# Side-chain swaps in a nanobody against a (2Fe-2S) ferredoxin domain-containing protein

This site on a (2Fe-2S) ferredoxin domain-containing protein mixes charged helix side chains, nonpolar surface and an exposed strand edge. A binder has to cover the greasy parts while compensating polar groups for the water they lose.

Target: MVIVEVCIGTDCHSKGAYELVRALKSLVKKNNLNDQVVIKGTFCVGHCTKAVSVKVDHDRIYSVEPEKAEEFFNECIKGNLELCRI

Starting nanobody: QVQLVESGGGVVQPGRSLRLSCAASGSGFSPAYEGWYRQAPGKQRELVASITIFEGRINYADSVKGRFTISRDNSKNTMYLQMNSLKPEDTAVYYCYAETYRRSGNTFYFTGDYWGQGTQVTVSS

All structures here are computed, and every binding outcome is a prediction drawn from them, not a measurement. Numbering is sequential along each chain rather than following an antibody scheme. Each candidate is built from and compared with the incumbent, the best design so far.

## F110R

Binder Phe110, in CDR3, rests against target Tyr18, Val21, Ile39 and Lys40. Arginine is expected to reduce affinity sharply. No reliable pose emerges, plausibly because a charge is costly to bury in this largely nonpolar patch.

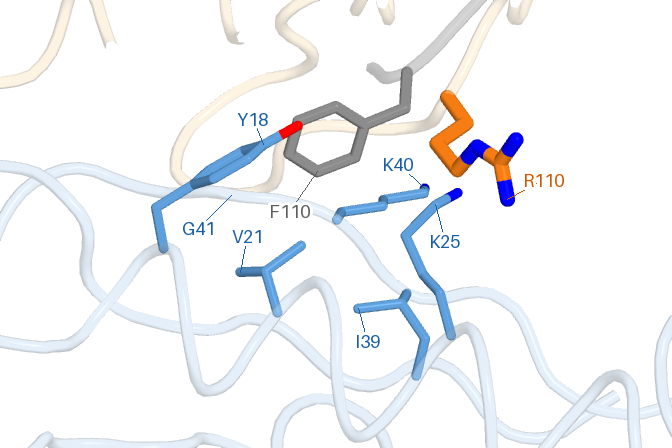
F110R overlaid on the incumbent's pose, with the old side chain gray, the new one orange, and target residues including Tyr18 and Val21 blue. Throughout, dashed lines are the polar contacts of just the one model drawn; the text follows the consensus of the predictions, so the two can differ.

## E99V

In CDR3, binder Glu99 hydrogen-bonds to target Tyr18 and forms salt bridges with Arg22 and Lys25. Valine is computed to be strongly unfavorable. Its placement is uncertain, but it can supply none of these polar interactions.

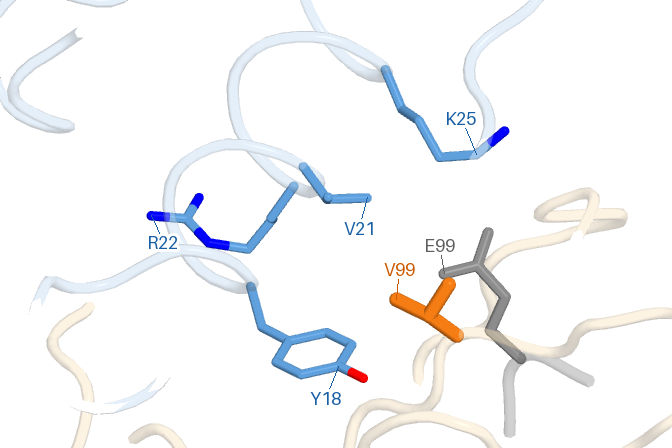
E99V beside target Tyr18, Arg22 and Lys25.

## E55L/T107S

Binder Glu55 in CDR2 grazes target Ser14, Lys15 and Gly16, while CDR3's Thr107 meets target Lys40. The candidate underperforms in silico. Without a dependable pose or separate swaps, the cause stays open.

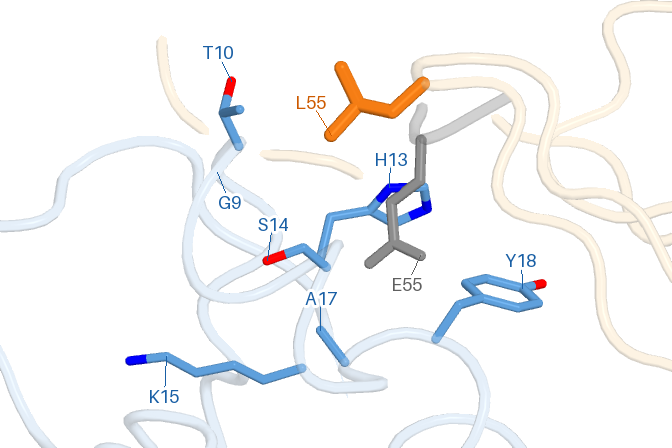
E55L near target Ser14 and Lys15.

## Y33K/F110Y

Binder Tyr33 in CDR1 lies against target Tyr18 and Arg22, and binder Phe110 sits between the target's helix and strand. This pair underperforms badly in silico, with no trustworthy pose. Lysine may repel target Arg22, or the added hydroxyl may resist burial.

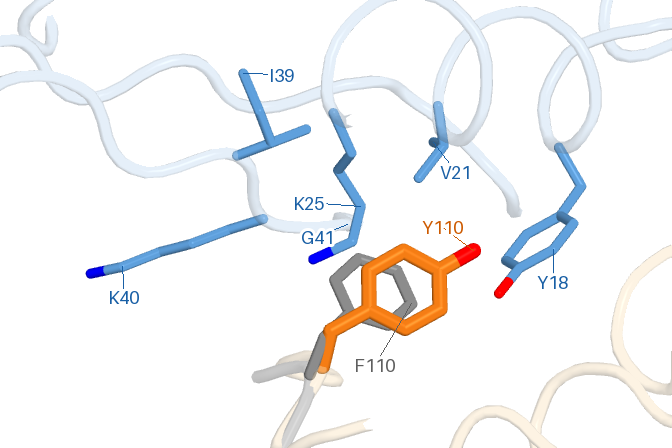
F110Y overlaid on the incumbent's pose, near target Tyr18, Val21 and Ile39.

## E55P

Binder Glu55 only brushes the target loop around Ser14. Proline is computed to be neutral and is not kept. It contacts target Ser14, and binder Phe54 reaches target Tyr18. Perhaps offsetting this, binder Ala32 and Thr52 leave that tyrosine, and binder Asn59 loses its hydrogen bond to target Glu19.

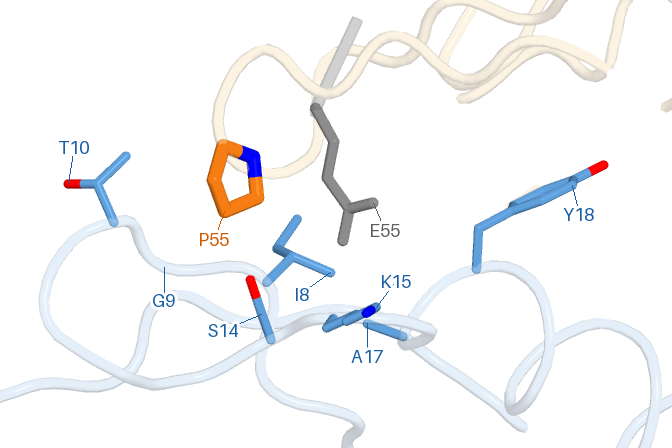
E55P near target Ser14 and Tyr18.

## R103Y

Binder Arg103 in CDR3 leans on target Phe43. Tyrosine is expected to reduce affinity greatly. The complex has no reliable geometry; a rigid ring may fit poorly where a flexible chain can bend aside.

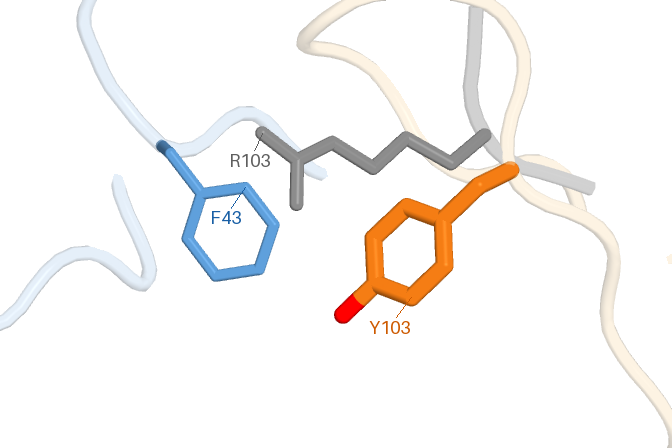
R103Y beside target Phe43.

## Y33A/F110A

Binder Tyr33 and Phe110 both touch target Tyr18. Cutting them to alanine is computed to be highly unfavorable. No convincing pose remains, probably because so much packing surface disappears, though each swap's share is unknown.

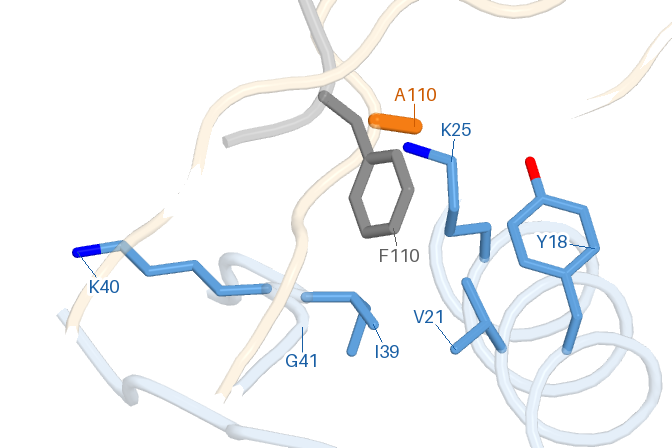
F110A overlaid on the incumbent's pose, near target Tyr18, Val21 and Ile39.

## T100V/F108I

In CDR3, binder Thr100 has no lasting target contact, while Phe108 touches target Ile8 and pairs backbones with target Gly41. The candidate outperforms the starting design in silico and becomes the incumbent. Binder Ile108 keeps these contacts and adds target Phe43; Val100 stays off the interface. A beta-branched side chain may suit the strand pairing, though neither swap is isolated.

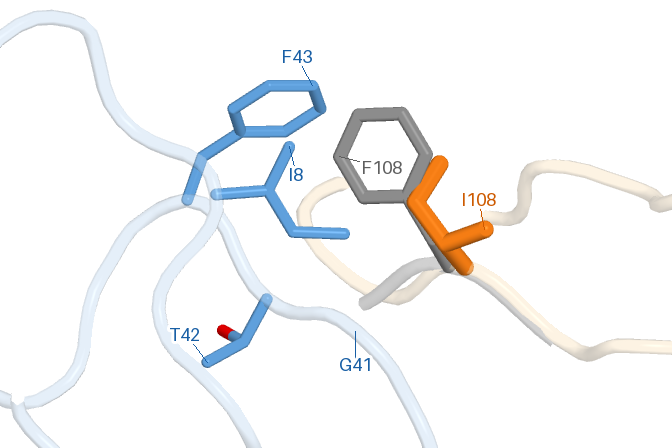
F108I among target Ile8, Gly41 and Phe43.

## T52I/R103V

Binder Thr52 in CDR2 touches target Tyr18, and binder Arg103 meets target Phe43. Together the swaps are expected to enhance affinity, and both carry forward.

Ile52 spans target Tyr18 and Glu19, Val103 retains target Phe43, and binder Asn106 gains a hydrogen bond to target Thr42. Binder Phe54, Tyr97 and Glu99 lose some packing. Compact nonpolar side chains plausibly suit the target's aromatic rings, but either swap could account for the gain.

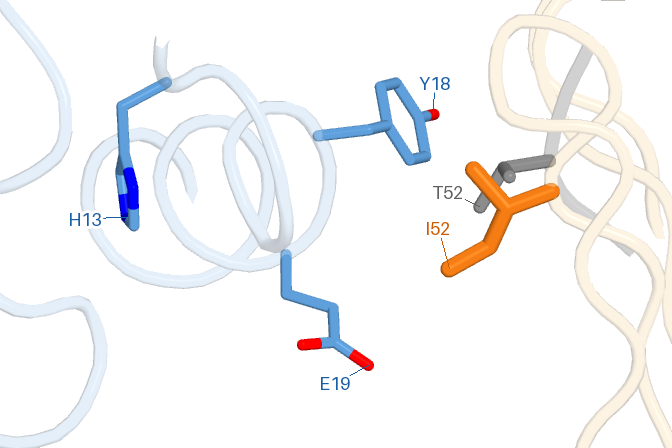
T52I beside target Tyr18 and Glu19.

## Y109E

Binder Tyr109 in CDR3 lies along target Lys40. Glutamate leaves predicted affinity about level, so tyrosine stays. A salt bridge to the lysine forms, perhaps only repaying the lost packing and the cost of shedding water.

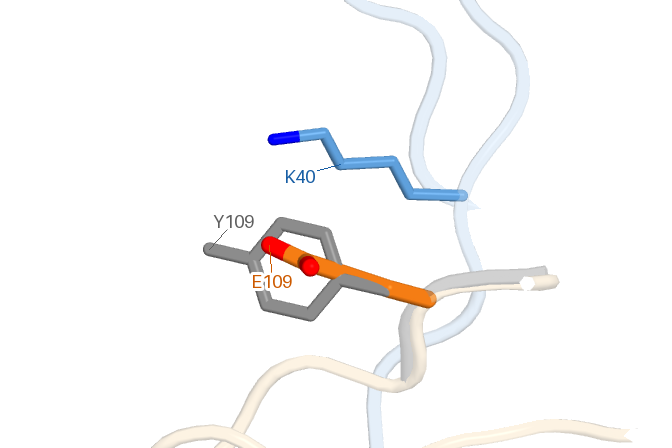
Y109E beside target Lys40.

## T107I/Y109D

Binder Thr107 and Tyr109 both contact target Lys40. This candidate roughly matches the incumbent in silico and is set aside. Ile107 maintains the packing and Asp109 forms a salt bridge, again suggesting that charge pairing with this lysine offers little net benefit.

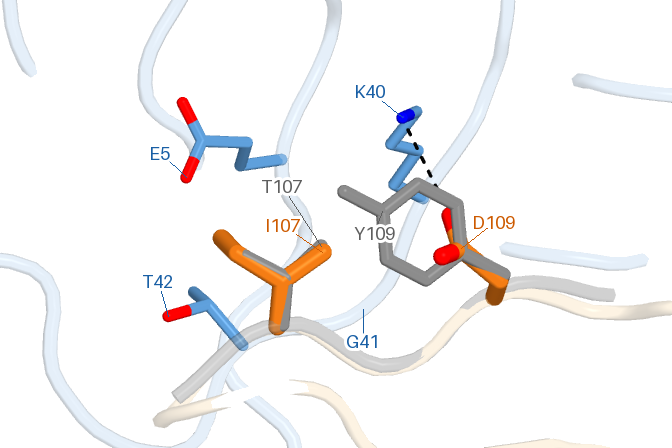
T107I/Y109D near target Glu5, Lys40 and Thr42.

## N106D/F110T

Binder Asn106 in CDR3 hydrogen-bonds with target Thr42, Phe43 and Cys44; binder Phe110 covers target Tyr18, Val21 and Lys40. The pair is computed to be very unfavorable and cannot be placed reliably. Losing the ring could suffice, though a new charge near the target backbone may also cost something.

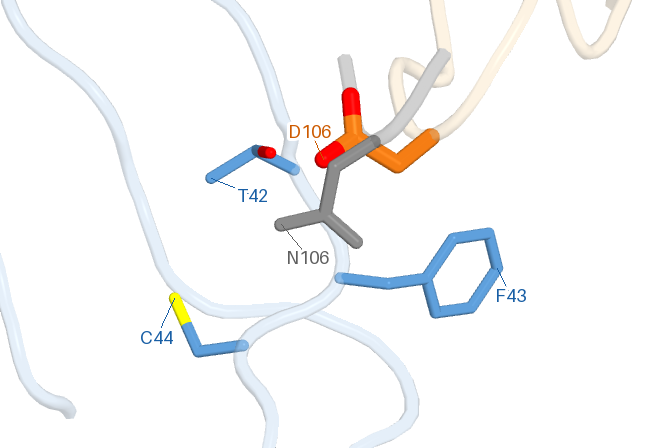
N106D beside target Thr42, Phe43 and Cys44.

## Y33V/I52K

Binder Tyr33 and Ile52 share target Tyr18, also touching target Arg22 and Glu19 respectively. These swaps are expected to reduce affinity steeply. The pose is unresolved, but lost packing may outweigh any attraction between the new lysine and target Glu19.

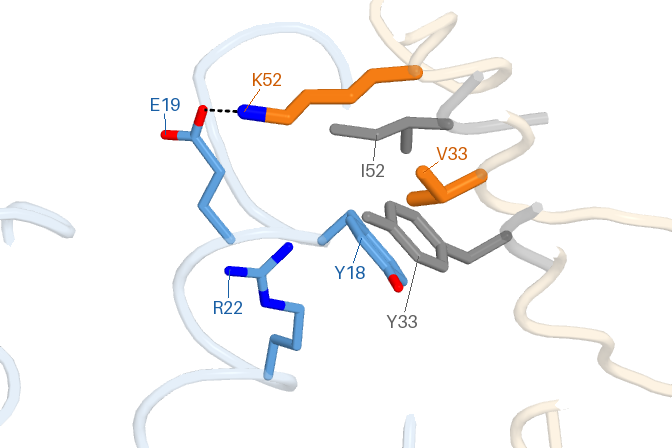
Y33V/I52K around target Tyr18, Glu19 and Arg22.

## D113N

Binder Asp113 in CDR3 makes no persistent contact with the target. Asparagine is computed to be favorable and joins the incumbent.

The new residue also stays off the target. Elsewhere, binder Phe54 gains target Tyr18, and binder Phe110 gains target Ile8 and Ile39. Binder Glu55 loses a hydrogen bond to the target Tyr18 backbone, and binder Glu99 its salt bridge with target Lys25. Removing the charge may let the loop settle differently, but the contacts give no direct explanation.

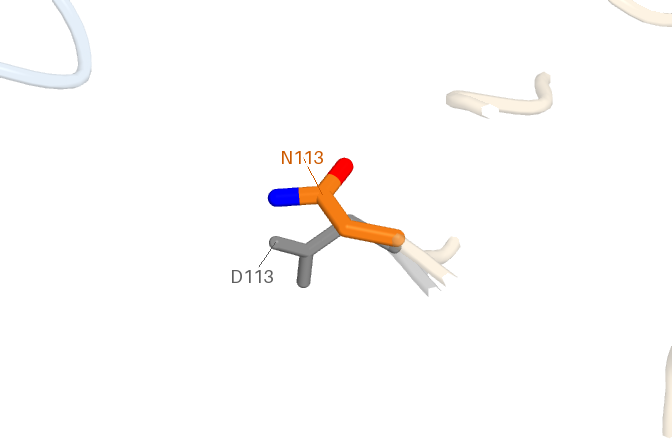
D113N, with no target residue close enough to draw.

## Y33F/V103L

Binder Tyr33 contacts target Tyr18 and Arg22, while binder Val103 meets target Phe43. The candidate underperforms by a wide margin in silico. Both replacements keep their partners, and binder Phe54 adds target Phe43, so contacts do not explain the drop. The missing hydroxyl or leucine's different shape could be responsible.

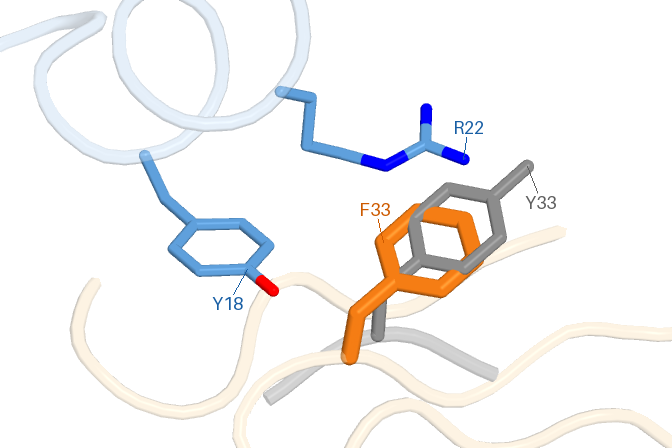
Y33F beside target Tyr18 and Arg22.

## F110L

Binder Phe110 now reaches target Ile8, Tyr18, Val21, Ile39, Lys40 and Gly41. Leucine is expected to reduce affinity severely. It touches only target Tyr18 and Lys25, losing the strand. Hydrophobicity alone seems insufficient without the ring's reach and flat shape.

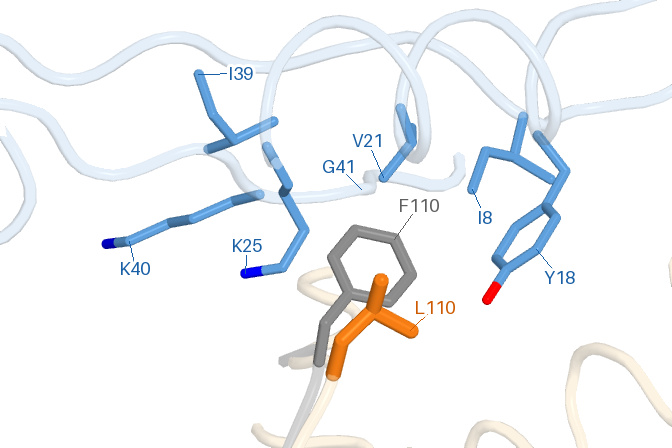
F110L among target Tyr18, Val21, Lys25 and Ile39.

## I108F/Y109E

Binder Ile108 sits against target Ile8, Gly41 and Phe43, and binder Tyr109 against target Lys40. The combination is computed to be unfavorable.

Phe108 keeps the backbone pairing and adds target Thr42, while Glu109 forms a salt bridge with target Lys40. However, binder Thr107 loses that lysine and binder Phe110 loses target Ile8. Since Y109E alone is neutral on an earlier incumbent, the bulkier residue at 108 is the likelier cause.

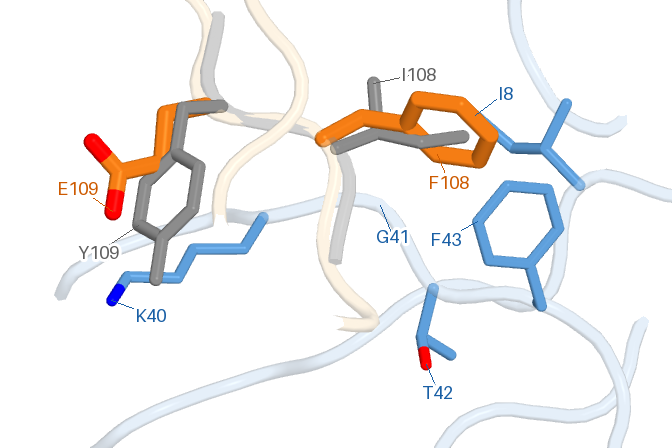
I108F/Y109E near target Ile8, Lys40 and Phe43.

## I52Y

Binder Ile52 covers target Tyr18 and Glu19. Tyrosine performs about equally in silico, so isoleucine stays. The ring keeps both partners and adds packing and a hydrogen bond with target Arg22. The position apparently has room, but extra contacts need not improve predicted affinity.

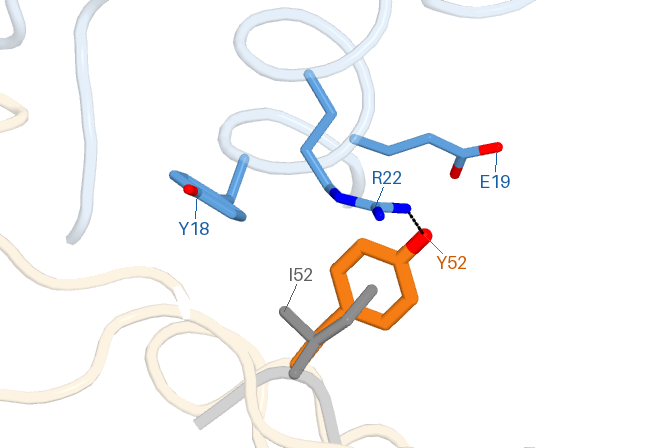
I52Y beside target Tyr18, Glu19 and Arg22.

## T52I/T100V/R103V/F108I/D113N

The best design overall carries these swaps and far outperforms the starting nanobody in silico, with a confidently modelled interface.

Final nanobody: QVQLVESGGGVVQPGRSLRLSCAASGSGFSPAYEGWYRQAPGKQRELVASIIIFEGRINYADSVKGRFTISRDNSKNTMYLQMNSLKPEDTAVYYCYAEVYRVSGNTIYFTGNYWGQGTQVTVSS

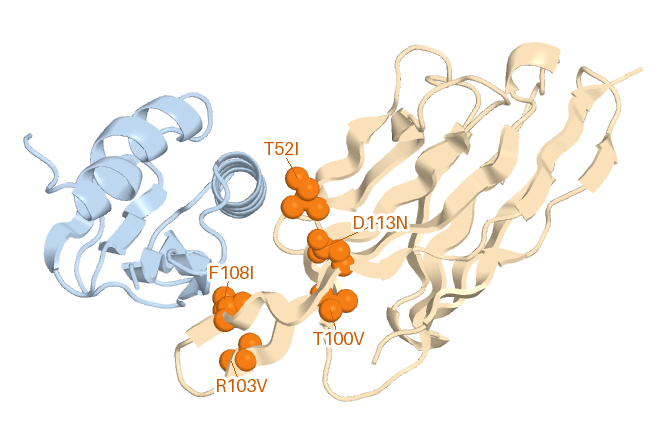
The final complex, with the target pale blue, the binder pale orange, and the T52I/T100V/R103V/F108I/D113N side chains as orange spheres.

The predictions favor phenylalanine at binder position 110, bridging the target's helix and strand, and glutamate at 99, facing target Tyr18 and Arg22. They also support keeping binder Tyr33, although it is only ever swapped alongside another residue.

Along the target's strand edge, the favored binder pairs its backbone through Asn106 and Ile108 and sets compact, branched Val103 and Ile108 against target Phe43. Binder position 52 accepts isoleucine or tyrosine, and 109 accepts tyrosine or an acid. Away from the interface, neutral asparagine is preferred to aspartate at 113.

The predictions argue against shrinking or charging binder Phe110, replacing Glu99 with a nonpolar residue such as valine, or putting a bulky ring at 103. An added salt bridge to target Lys40 brings no computed advantage.